Client: A loop phenylalanine sits among acidic residues at this site on 50S ribosomal protein L5 from the Asgard group. What suits such a surface?

The target is: MSMTKDDYQKDWEEHPMRKPMVAALILHSNVGQSGEELQKVKKIIESIADRECIETRAKKTHREFGVRKDEPIGVLVTIRDEERINELLPKLFDVKDFKVSERAFDNEGNFGFGITEHIEIPGTKYDPNLGVTGLDVMLKLERPGFRVKKRFRRARKIPKKHRLSQEEAIAFAELELGITVESW

The starting minibinder is: MKIAIGALRFAERRLEELERIKDKKRARKLIKKIKRLLRRIQRLIDNLEKRASKDDKRKKKRIKELKKTLKRLTRRLDRAERELEEAEKQ

The two are predicted to dock like this:
């Protein structure tokens, strides 16, 4: 029933358009408050990504935490440039010794991990003025879309996005990204 | 191909860091991480080589260059490890 890593590798060699790719690398930090602390975290994440970040906003008012609806409480950056992803990803994996839990993979083939303190990332420096923050790293894996055009352009709808199965995403991550996926 | 290039560049920077470390425990820990990184790069290169078309001379040349770089970094790591072992005997 299930395919091995060798089976996936052969499938990708025979059908290159079925081989998954890293479509996006996402860095996110949930600060939980606006103001100076959010701006400090924003500077940290922008320095790591070498990209401008956006602020994420609260969806509901949480009076017990002093947070109002639509208040900026987090920082997010999405990196889609292949060259930058491949430059940054080894550094991020190194924090986890290139090991990721099988449970970190979702049913759509995406996966992620958390970094408790950003200074764990090789090449970052502690800046007392900015402090330290944690962040989540998320990878979106997709395969290039491919349609059989002979059905006319009415777009007999094959789902527009193909999410990978968990099993294939794990095989891709081990074979092409060089990580070890563990059962924990 | 590009993830392997990125990983090799990262490995070289980690080796540069290792060569500046004075703390023997931190150096030993970093050596272990670099060994794992180089083994993973070797596997990435092996996978690229398996898939290289017989007729794709440009890709085969690029893979050969990656192998040369990996070998150089491996020798550099071996040298650093021997120096650490000698320092630990003092």

Consultant: Two binder helices face it, the first along target P90 and D94, the second across that phenylalanine, F98, and target residues 175 to 180. Every structure and effect here comes from a computed assessment of the interface, not from measurement.

Client: The first trial is R14I. Binder R14, on helix 1, forms a salt bridge with target D94 and rests against P122.

Consultant: It is predicted to weaken binding greatly, and no reliable complex emerges. Isoleucine probably lacks the reach and charge to engage D94.

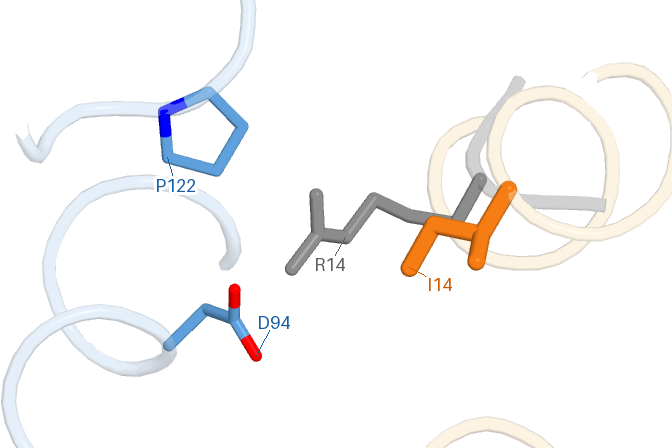
R14I beside target D94 and P122, with the old side chain gray, the new one orange and target residues blue. Here and below, any dashes link polar atoms that lie close in one sampled model; only those that persist from model to model count as bonds in the text.

Client: What about I3E, K50Y and R51Q together? Binder I3 touches target N86, L89 and P90, K50 grazes Q9, and R51 pairs with E176 near K19.

Consultant: The variant scores far below the start, with no trustworthy placement. A carboxylate may be unwelcome beside nonpolar L89 and P90, but the edits cannot be separated.

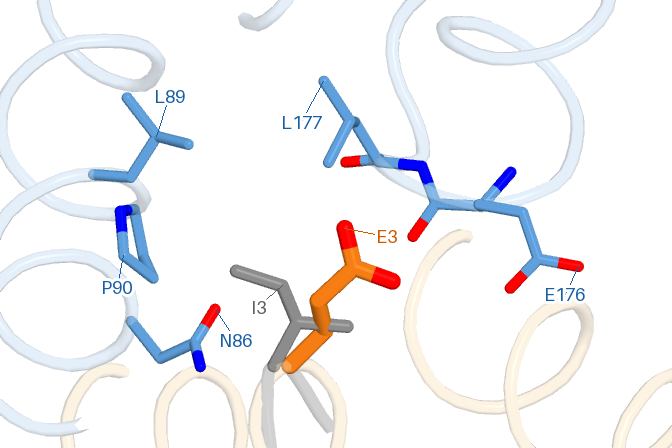
I3E, overlaid on the earlier pose, near target N86, L89, P90 and L177.

Client: And F10Y? Binder F10 lies against target P90, K91, D94 and P122.

Consultant: This is a better predicted binder and becomes the working design. Tyrosine keeps those contacts and adds a hydrogen bond to D94, the likely source of the gain. Binder R36 also settles against target D97.

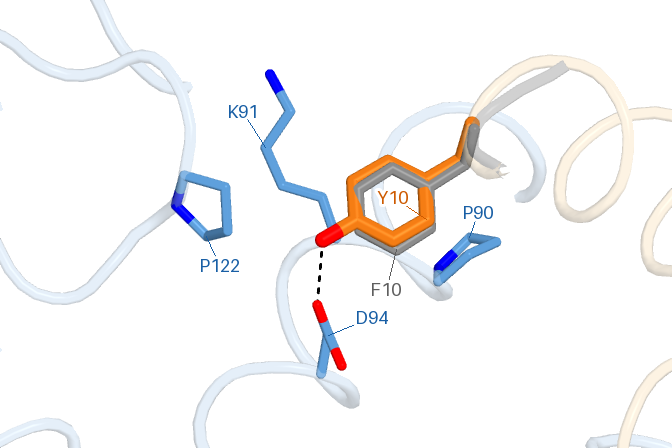
F10Y among target P90, K91, D94 and P122.

Client: How does R14N fare, replacing the arginine that meets target D94 and P122?

Consultant: It falls far below the working design. Asparagine, short and neutral, apparently cannot span the gap and holds no lasting contact. Binder K2, A7 and R40 also lose contacts with target N86, P90 and G178, respectively.

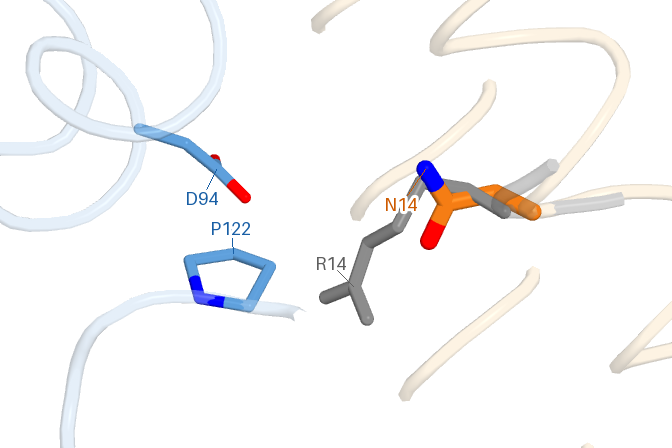
R14N with target D94 and P122.

Client: Take K2L with G6R. Binder K2 pairs with target E82 and touches N86, while G6 only brushes N86 and P90.

Consultant: Predicted binding weakens. L2 meets target E82, E83 and N86, and R6 lies along N86 and E87 while bridging to E83. The new salt bridge may not repay the lost one, though either edit could be responsible.

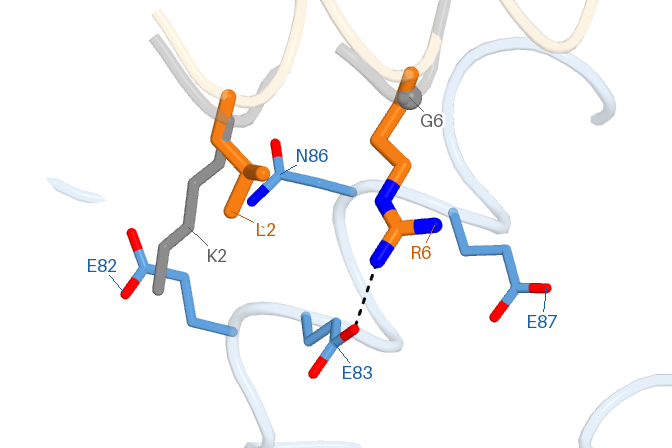
K2L and G6R beside target E82, E83, N86 and E87.

Client: What does R14V do, again at the arginine facing target D94 and P122?

Consultant: It makes a much poorer predicted binder, without a dependable pose. Like isoleucine and asparagine, valine presumably cannot stand in for a long, positive side chain.

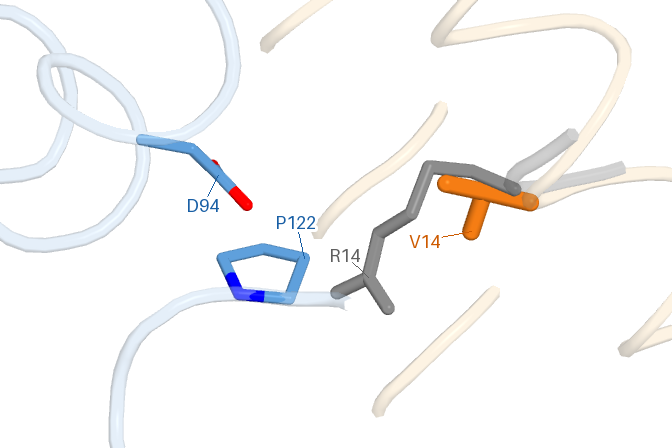
R14V near target D94 and P122.

Client: Consider L37V, L44W and R51L on helix 2. Binder L37 touches target F98, and L44 covers E176, L177 and G178. R51 pairs with target E176 and lies against Q9 and E13.

Consultant: Together they score far below the working design, and the binder's position becomes uncertain. Tryptophan may crowd the surface, valine may fall short of F98, and leucine cannot form a salt bridge, but no single cause is isolated.

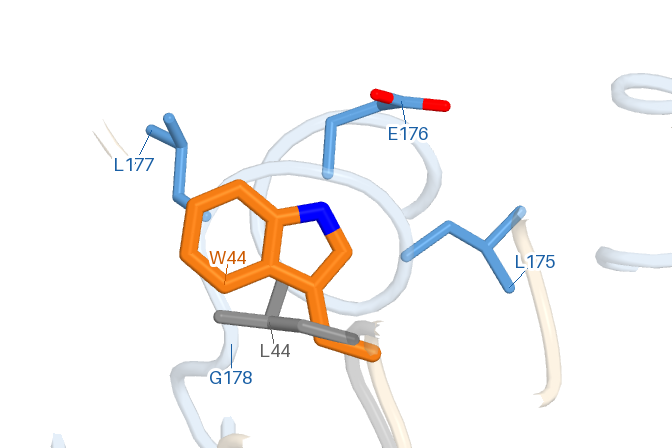
L44W, overlaid on the earlier pose, by target L175, E176, L177 and G178.

Client: And I31V? Binder I31 has no persistent contact with the target.

Consultant: Predicted binding is essentially unchanged, and the edit is not kept. Valine makes no lasting contact either, which probably explains the indifference.

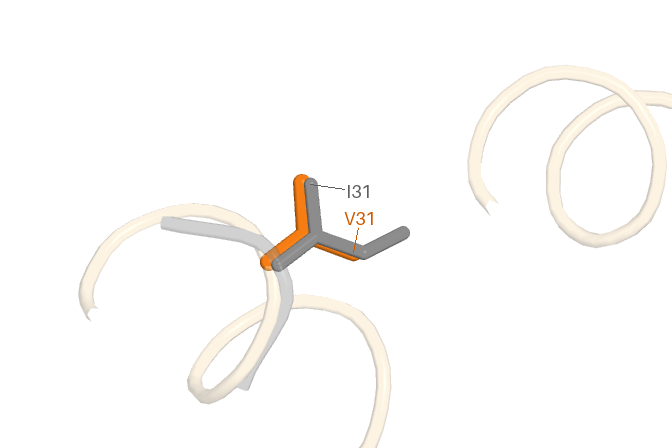
I31V, with no target residue close enough to draw.

Client: Next come I3M, Y10L and R40M. Binder I3 touches target N86, L89 and P90, and Y10 hydrogen-bonds to D94. R40 leans on target F98 and bonds to T180 and the D97 and G178 backbones.

Consultant: The combination is predicted to strengthen binding, and all three edits carry forward. M3 meets target P90, F93 and L177; L10 loses the hydrogen bond but reaches F98; M40 lies on F98 and G178. Binder K33 and K50 gain salt bridges to target D97 and D6, while A7 leaves P90 and L44 leaves L177. Better nonpolar packing may outweigh the lost bonds, though no one edit can take credit.

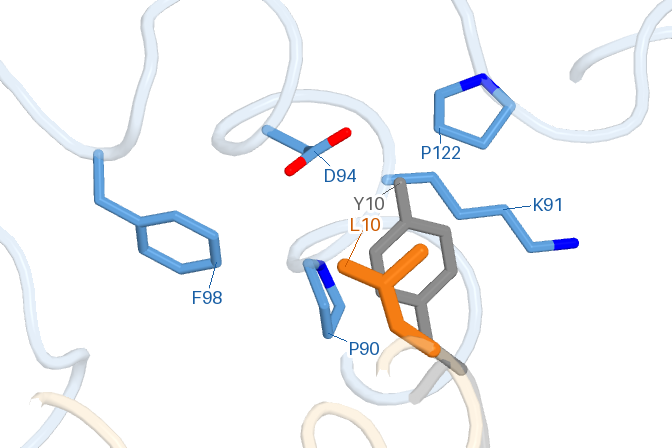
Y10L among target P90, K91, D94, F98 and P122.

Client: What of G6A with L10Y? Binder G6 skims target N86 and P90, and L10 contacts P90, K91, D94, F98 and P122.

Consultant: The pair scores above the working design and replaces it. A6 rests on N86, and Y10 gives up F98 but regains the D94 hydrogen bond. Binder K2 loses target N86, and M3 loses L177. The restored bond and alanine's preference for helices could both contribute.

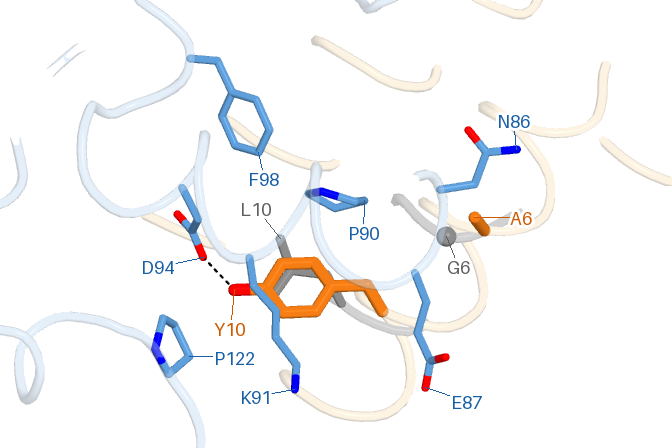
L10Y and G6A with target N86, P90, D94, F98 and P122.

Client: How about N47Y? Binder N47 hydrogen-bonds to the backbone of target L175.

Consultant: It scores about level, so asparagine stays. Tyrosine lies against target Q9, L175 and E176 and bonds to E176; these contacts do not explain the absence of a gain.

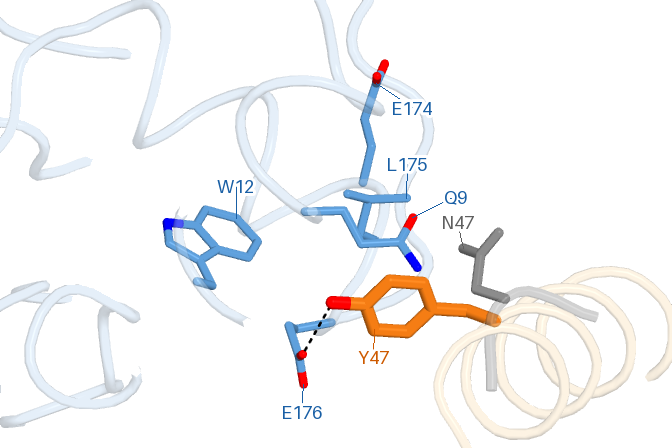
N47Y near target Q9, L175 and E176.

Client: And K2Y with R14E? Binder K2 pairs with target E82, and R14 with D94 beside P122.

Consultant: Predicted binding weakens sharply. Y2 touches E82 without a salt bridge, and E14 puts a negative charge near D94. Binder K33 loses links to target D94 and D97, and R36 loses its packing against D97. Repulsion would fit the other edits at position 14, though K2Y may share the blame.

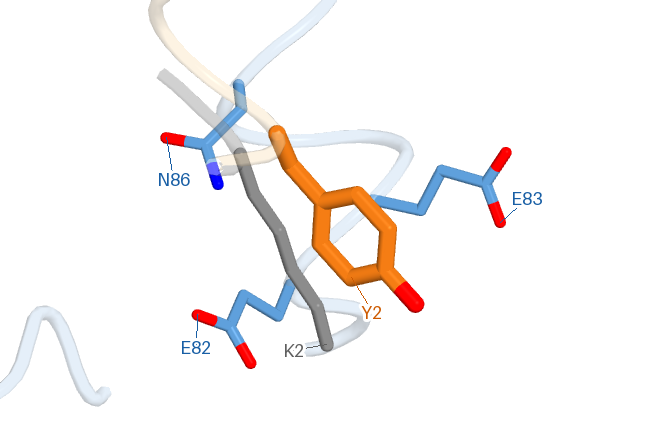
K2Y beside target E82, E83 and N86.

Client: What happens with L37Q, at the binder leucine resting on target F98?

Consultant: The result is a far poorer predicted binder. Glutamine still touches F98 and even hydrogen-bonds to target D94, but a polar amide probably makes a worse neighbor for the aromatic ring.

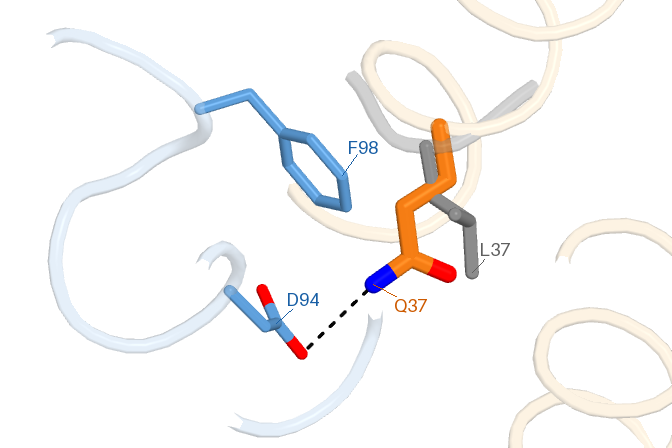
L37Q with target D94 and F98.

Client: Then M3L? Binder M3 contacts target P90 and F93.

Consultant: This edit is predicted to strengthen binding and joins the working design. L3 meets target N86, P90 and L177. Binder A7 regains target P90 and N47 gains contacts with Q9 and L175, while L44 loses E176. Leucine's shape may seat both helices better.

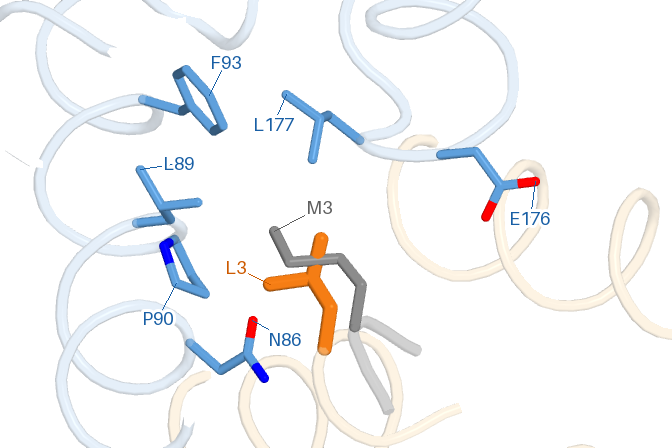
M3L among target N86, P90, F93 and L177.

Client: What about R51K? Binder R51 touches target Q9 and pairs with E176, close to the positive K19.

Consultant: The prediction hardly moves, and arginine remains. Lysine loses Q9 but has the same charged neighbors, suggesting that either side chain serves.

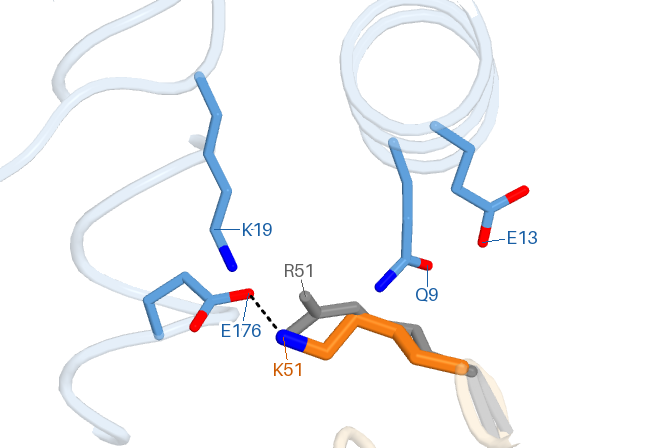
R51K near target Q9, E13, K19 and E176.

Client: How does M40G fare? Binder M40, on helix 2, lies across target F98 and G178.

Consultant: It scores far below the working design. Glycine loses F98 and only grazes G178, and binder N47 loses its hydrogen bond to target E176. Removing the side chain probably leaves a gap beside the aromatic ring.

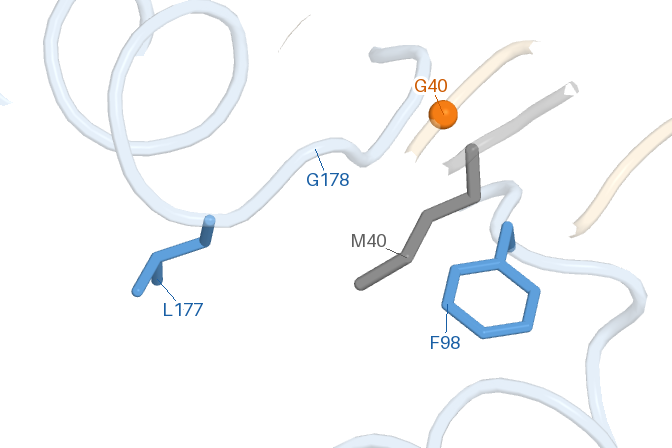
M40G beside target F98, L177 and G178.

Client: And R36K with R51N? These binder arginines form salt bridges with target D97 and E176, respectively.

Consultant: The variant scores about the same and is not adopted. K36 keeps the D97 bridge and adds target F98. N51 hydrogen-bonds to target Q9, losing both the attraction of E176 and the repulsion of K19, changes that may cancel.

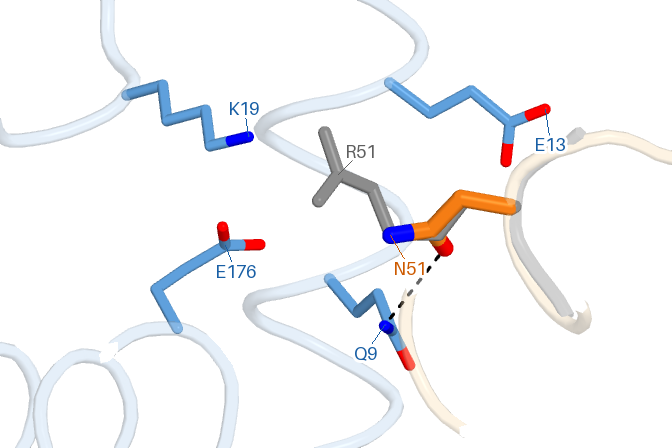
R51N near target Q9, E13, K19 and E176.

Client: Which design is best overall?

Consultant: The one carrying I3L, G6A, F10Y and R40M, a far better predicted binder than the start, with a confidently modelled interface.

Its sequence is: MKLAIAALRYAERRLEELERIKDKKRARKLIKKIKRLLRMIQRLIDNLEKRASKDDKRKKKRIKELKKTLKRLTRRLDRAERELEEAEKQ

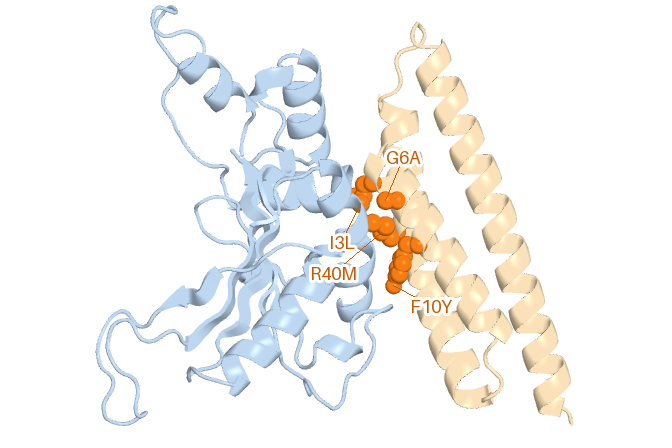
The whole final complex, with the target pale blue, the binder pale orange and side chains that differ from the start as orange spheres.

Client: What does this target want from a binder?

Consultant: Around target D94, the predictions favor a long, positive arginine at binder position 14 and a tyrosine at 10 that both packs and hydrogen-bonds. Against target F98 they favor substantial nonpolar side chains, leucine at 37 and methionine at 40. Near target N86 and P90, leucine suits position 3, alongside a small alanine at 6. They are indifferent to I31V, N47Y, R51K and the pairing of R36K with R51N.

They disfavor shorter neutral residues at 14, glutamine at 37 and glycine at 40. Acids at 3 or 14, tryptophan at 44 and the loss of binder K2 are also suspect, though seen only in combinations. An added hydrogen bond is not enough if it puts a polar group where the predictions favor nonpolar packing.